Interviewer: The target is the major cold shock protein: MTNGTVKWFNAEKGFGFITQENGTDVFAHFSEIQSNGFKSLDEGQKVSFDLEQGQRGLQATNICKIA

The starting design is a nanobody of 126 residues: QVQLQESGGGLVQAGGSLRLSCAASGSIASDNIMGWYRQAPGKEREFVAGISSGGRTNYADSVKGRFTISRDNAKNTVYLQMNSLKPEDTAVYYCAVLEIPDLGAGPNDGDFKDYWGQGTQVTVSS

This is the structural model for those sequences.
């Protein structure tokens, strides 16, 4: 489990990036957001997530809003 | 050019089952997210289920436990097994694919490509 801050998120397309505490950006797809209701993130939202190494780079999984 | 073709829709009694398929033709990046969405008349299109190329699945709460998404990477085909169908599941079901670009290159949202099928009607009678 890792913490980060949403760098940008396009709500219409359903994806964006989270910046980890170490400065590395991680791809985030809306389907990985663990929330009741609307699956979207806002720039600056603090989140926790797990890392998955995809063939094209790092992807966030199991994304939870924390502040 | 990627084209998506849904199949398996139809009319079914409440409590019944259907299995949807969606085959992608053309060249598709191996790292992608496939998914199913649905739109009932007069409503906005909503997410149903998604599956990554690595097999990780996610479901809308309204279908969790009743629907199962799966994929065959060799055939570039995604499936949706729909069990315990209810009249509220009546909708046009669309499959979609999001190709993942090189994430280390710092892509913007325009570097991602998505593809959508034409839809298949599912009607659940009471």
């Amino acid at each position: 489990m890792t913490n980060g801050t949403v760098k940008w998120f396009n709500a219409e397309k359903g994806f964006g990036f989270i910046t980890q505490e170490n400065g590395t950006d991680v791809f985030a797809h809306f389907s990985e957001i663990q929330s009741n209701g609307f699956k979207s993130l806002d720039e600056g939202q603090k989140v926790s997530f797990d890392l998955e190494q995809g063939q094209r780079g790092l992807q966030a999984t199991n994304i939870c809003k924390i502040a | 050019q990627v084209q998506l073709q849904e199949s398996g829709g139809g009319l079914v009694q409440a409590g019944g089952s259907l299995r949807l398929s969606c085959a992608a033709s053309g060249s598709i990046a191996s790292d992608n997210i496939m998914g199913w969405y649905r739109q009932a008349p007069g409503k906005e299109r909503e997410f149903v289920a998604g599956i990554s190329s690595g097999g990780r699945t996610n479901y809308a709460d309204s279908v969790k436990g009743r629907f199962t998404i799966s994929r065959d990477n060799a055939k570039n085909t995604v499936y949706l097994q729909m069990n315990s169908l209810k009249p509220e599941d009546t909708a046009v079901y669309y499959c979609a694919v999001l190709e993942i670009p090189d994430l280390g290159a710092g892509p913007n949202d325009g570097d991602f490509k998505d593809y959508w099928g034409q839809g298949t009607q599912v009607t659940v009678s009471s």

How does it sit on the target?

Designer: Its CDR3 loop covers an aromatic patch, the target's F15, F17 and F27, using L98, I100, L103, P107 and F112. In CDR1, D31 hydrogen-bonds to the backbone of target Q55 and R56. The binder's own R56, in CDR2, forms a salt bridge with target E32, while framework residues Y37 and F47 rest on target F30. Numbering runs sequentially along each chain, with no antibody scheme. All structures and binding effects here are computed, not measured.

Interviewer: Does the S52R+D109T mutant bind more or less avidly than the starting design?

Designer: More avidly, by prediction, so it becomes the template, the design that further mutations build on. S52 only grazes target E52, whereas the longer arginine makes a salt bridge with target E32 and a hydrogen bond to Q59. T109 keeps the aspartate's contact with target F15 but gives up W8, N10 and K13, and binder D114 now pairs with that lysine. The new salt bridges may explain the gain, though neither mutation can be credited alone.

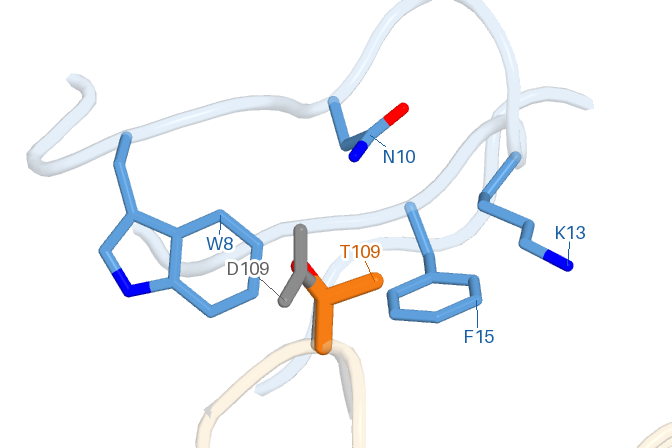
D109T beside target W8, N10, K13 and F15, with the old side chain gray, the new one orange and target residues blue. Each close-up shows one of several predicted models, with close polar atoms joined by dashes; the discussion ignores those that don't recur across predictions.

Interviewer: Does R56L+F112L bind more tightly or more loosely than the template?

Designer: Far more loosely, the prediction says, and the template stays. The mutant has no reliable modelled position, so only the old contacts offer clues. Binder R56 pairs with target E32 and lies against T61, while F112 touches target F15, F17 and F27. Leucine supplies neither the charge nor the aromatic ring, and either loss could matter.

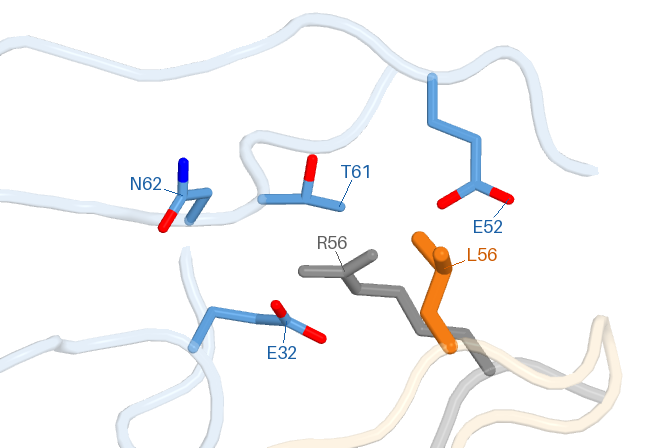
R56L with target E32, E52, T61 and N62.

Interviewer: What is the expected outcome of G54S+G110E?

Designer: Binding is likely improved, and both mutations enter the template. Neither glycine has a lasting contact with the target. In CDR2, the new serine hydrogen-bonds to target E52. In CDR3, E110 still makes no stable contact, although neighbouring T109 now leans on target K13. The added hydrogen bond is a plausible contributor, as is reduced loop flexibility from replacing glycines.

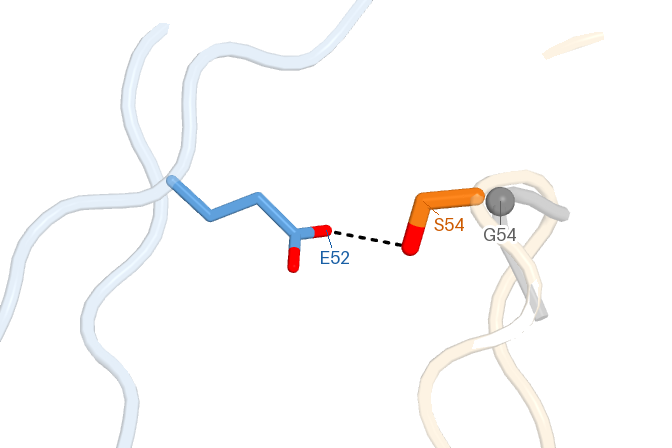
G54S with target E52.

Interviewer: Where does R52L+P101A stand relative to the template?

Designer: Far behind in predicted binding, so neither mutation is kept. Leucine cannot reproduce the bonds from R52 to target E32 and Q59. P101 only brushes target R56, but its rigid ring may help shape CDR3. Both explanations are tentative, because the mutant cannot be placed with confidence.

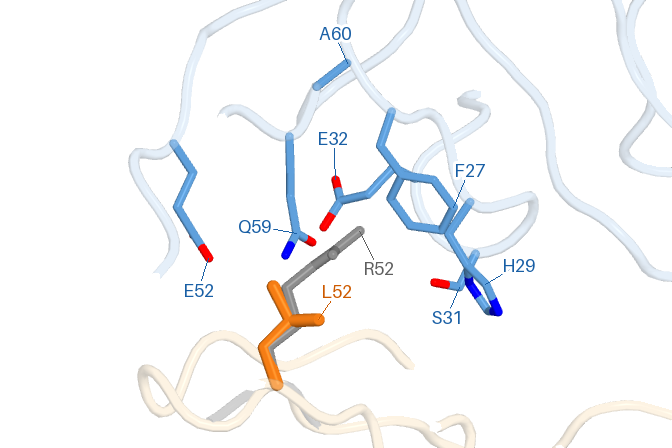
R52L, with the mutant laid onto the template's pose, near target H29, E32, E52 and Q59.

Interviewer: Would D31E+S54R hurt how the binder sticks?

Designer: No, it is expected to have no real effect, and the template is unchanged. E31 preserves the aspartate's hydrogen bonds to target Q55, R56 and Q59 and also reaches target G54. R54 turns the serine's hydrogen bond with target E52 into a salt bridge, while binder N58 trades a bond to target E32 for one to the S31 backbone. These look like roughly even exchanges.

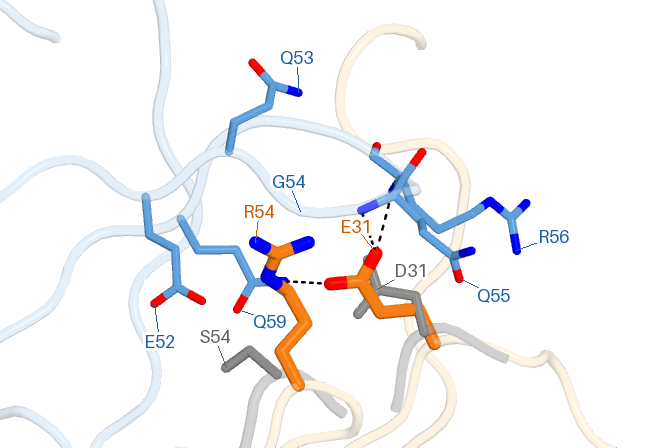
D31E+S54R with target E52, G54, Q55, R56 and Q59.

Interviewer: What does I33R+P107F do to affinity?

Designer: It lowers predicted affinity sharply and is set aside. In the template, I33 of CDR1 lies against target H29, and P107 of CDR3 against target F17. No dependable arrangement emerges for the mutant. A long, charged arginine may suit the first site poorly, or losing the proline may reshape the loop.

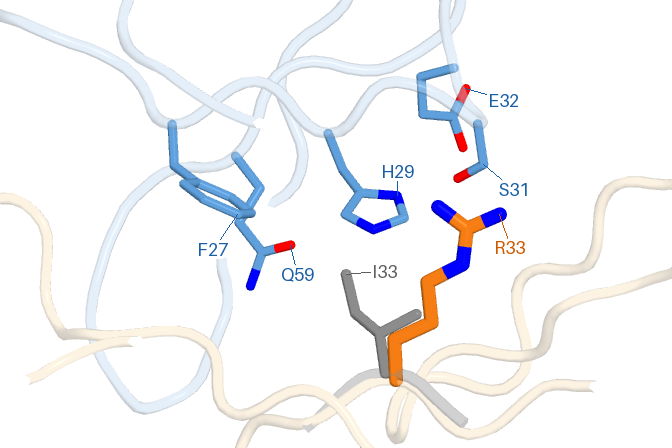
I33R, overlaid on the template's pose, with target F27, H29, E32 and Q59.

Interviewer: Is L98D+L103V a more or less avid binder than the template?

Designer: Much less avid, as modelled, so the template holds. L98 sits on target F15, whereas aspartate hydrogen-bonds to target H29 instead. L103 spans target F17, F27, R56 and G57, with a backbone hydrogen bond to that arginine. The shorter valine touches target D25 but retains only F17 and G57. Binder T109 and F112 each lose an aromatic contact too, suggesting poorer coverage of the patch even though P101 moves onto it.

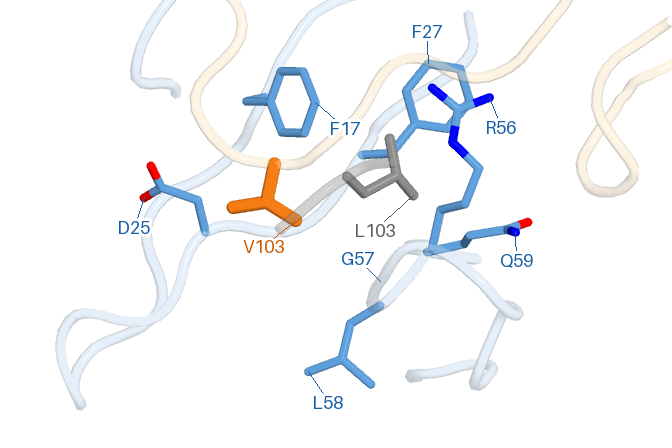
L103V with target F17, D25, F27, R56 and G57.

Interviewer: Does R52F+S53L hold the target more tightly or more loosely?

Designer: More tightly, according to the prediction, and this mutant is the new template. F52 exchanges the arginine's salt bridge and hydrogen bond for packing against target H29 and E32. L53 reaches target Q55, where serine had no steady partner, and binder I33 gains target F27. Binder S30, D31 and S54 each lose a hydrogen bond, so the added packing seems to outweigh several polar contacts.

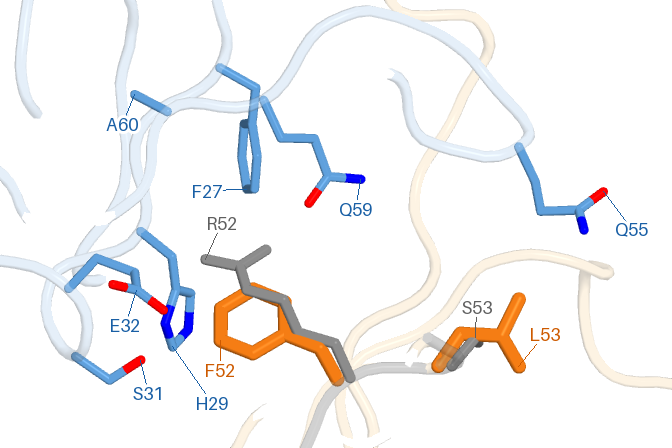
R52F+S53L with target F27, H29, E32 and Q55.

Interviewer: What should be expected of F52W+P107Y?

Designer: Binding is likely to be severely impaired, and the pair is dropped. Tryptophan keeps target H29 and adds F27 and Q59, but leaves E32. Tyrosine retains the proline's contact with target F17 and hydrogen-bonds to D25. The contacts do not explain so large a setback, and they show that touching more residues need not help.

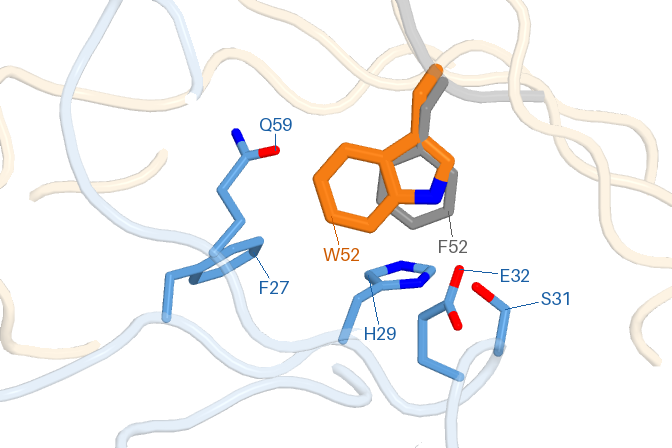
F52W with target F27, H29, E32 and Q59.

Interviewer: Where does D31S+I33L place against the template?

Designer: A long way behind in computed binding, so D31 and I33 remain. The aspartate engages target Q55, R56 and Q59, and the isoleucine fits against target F27 and H29. Serine may be too short for that network, or leucine's different branching may spoil the fit. The mutant's placement is too uncertain to tell.

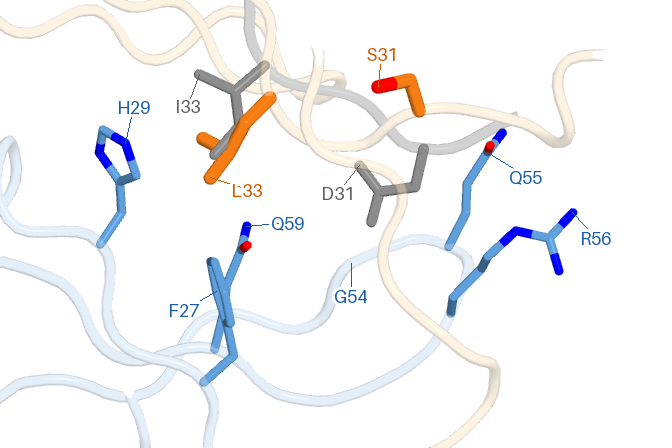
D31S+I33L with target F27, H29, Q55, R56 and Q59.

Interviewer: Would D102I+T109D hurt binding?

Designer: Yes, it is predicted to hurt badly, and it is not carried forward. Position 102 only skims the target with either side chain. T109 rests on target F15, but the restored aspartate finds no stable partner. Binder L103 also loses target F27 and its backbone bond to R56, and binder F52 loses target H29, so the disturbance appears to spread beyond the mutated sites.

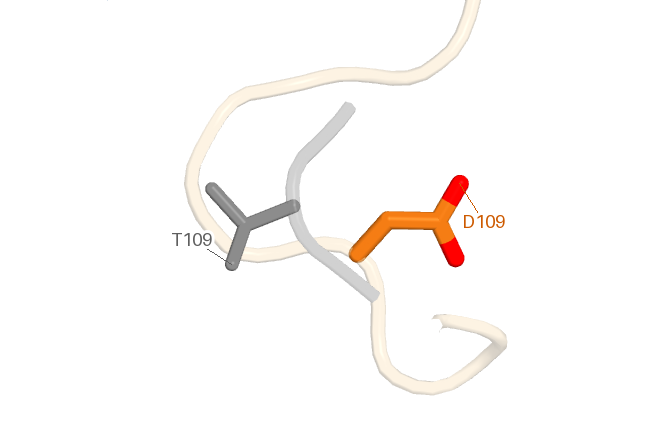
T109D, with the template laid onto the mutant's pose and no target residue close enough to draw.

Interviewer: How does I33Y+L103F affect affinity?

Designer: Predicted affinity falls steeply, leaving the template as it is. I33 and L103 both touch target F27, from different loops, and both become bulkier aromatics. Crowding around that ring is a reasonable guess, but there is no trustworthy structure of the complex to support it.

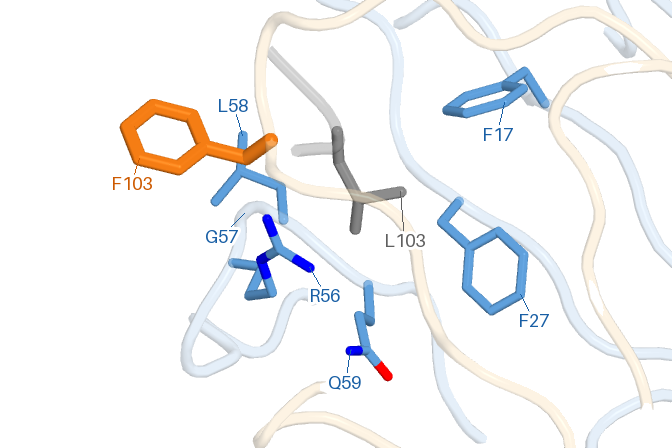
L103F, superimposed on the template's pose, with target F17, F27, R56 and G57.

Interviewer: Does D102P+L103I bind less or more avidly?

Designer: Far less avidly in the prediction, so it is discarded. Like the aspartate, P102 hardly meets the target. I103 keeps only target F17, losing F27, G57 and R56 along with the backbone bond. Binder P107 and F112 slip off target F17, and T109 off F15. Proline and isoleucine, which branches close to the backbone, could each constrain CDR3 unfavorably.

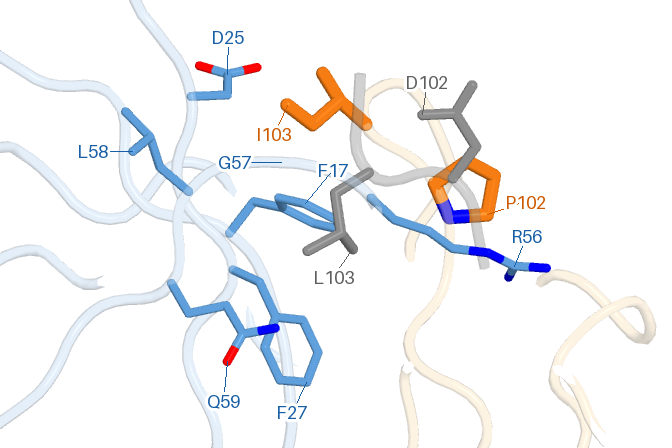
D102P+L103I with target F17, F27, R56 and G57.

Interviewer: Is binding tighter or looser with R56F+P101L?

Designer: Much looser, as computed, and the template stands. Phenylalanine cannot replace the salt bridge from binder R56 to target E32, and leucine removes a proline at the edge of the interface that may brace CDR3. With no reliable pose, and both changed together, the cause remains open.

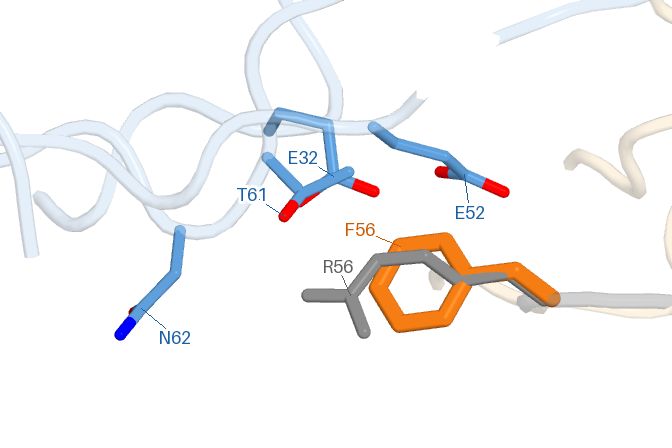
R56F, laid onto the template's pose, with target E32, E52, T61 and N62.

Interviewer: What is the forecast for L103T+T109M?

Designer: Binding is expected to be greatly impaired, so neither is adopted. Methionine extends the threonine's contact with target F15 to W8 and N10. T103 keeps target F17 and the backbone bond to R56, even adding another, but loses the leucine's packing on F27, R56 and G57. Binder I100 also loses its bond to target R56. The extra contacts apparently cannot make up for leucine's hydrophobic fit.

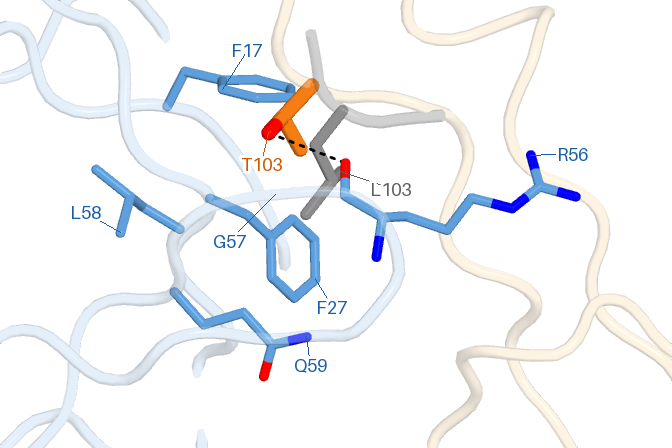
L103T with target F17, F27, R56 and G57.

Interviewer: Where does F52L+F112I stand?

Designer: Far behind the template in predicted binding, so both phenylalanines stay. F52 lies against target H29 and E32, and F112 against target F15, F17 and F27. Smaller aliphatic side chains may cover these surfaces less well than flat rings, although the mutant's own contacts cannot be assigned reliably.

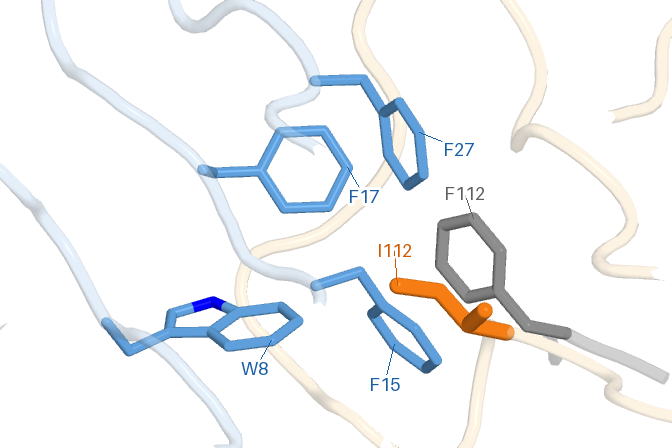
F112I with target W8, F15, F17 and F27.

Interviewer: Which design is best overall?

Designer: The one carrying S52F+S53L+G54S+D109T+G110E relative to the start. It is predicted to bind far better than the starting design, with a confidently modelled interface: QVQLQESGGGLVQAGGSLRLSCAASGSIASDNIMGWYRQAPGKEREFVAGIFLSGRTNYADSVKGRFTISRDNAKNTVYLQMNSLKPEDTAVYYCAVLEIPDLGAGPNTEDFKDYWGQGTQVTVSS

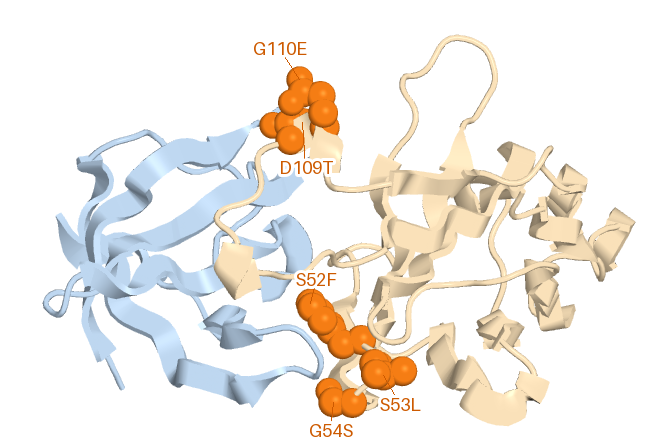
The whole final complex, with the target pale blue, the binder pale orange and side chains that differ from the start as orange spheres.

Interviewer: What does this target want from a binder?

Designer: The predictions favor a hydrophobic CDR3 over target F15, F17 and F27, built around leucine at 103 and phenylalanine at 112, with support from L98, I100, P107 and T109. Next to it, they favor isoleucine at 33 and phenylalanine at 52 against target H29, leucine at 53 against target Q55, and framework aromatics on target F30. Polar anchors surround this packing: binder D31 bonds to target Q55 and Q59, binder R56 and N58 to target E32, and binder D114 to target K13.

They disfavor mutants that resize or rebranch binder residues 33 and 103, remove the ring at 112 or the charge at 56, put aspartate at 98 or 109, replace P101, or place leucine or tryptophan at 52. Since the mutations all come in pairs, each single-position lesson is an inference. The broad preference is to keep the aromatic patch closely covered, because new contacts elsewhere do not rescue mutants that loosen that fit.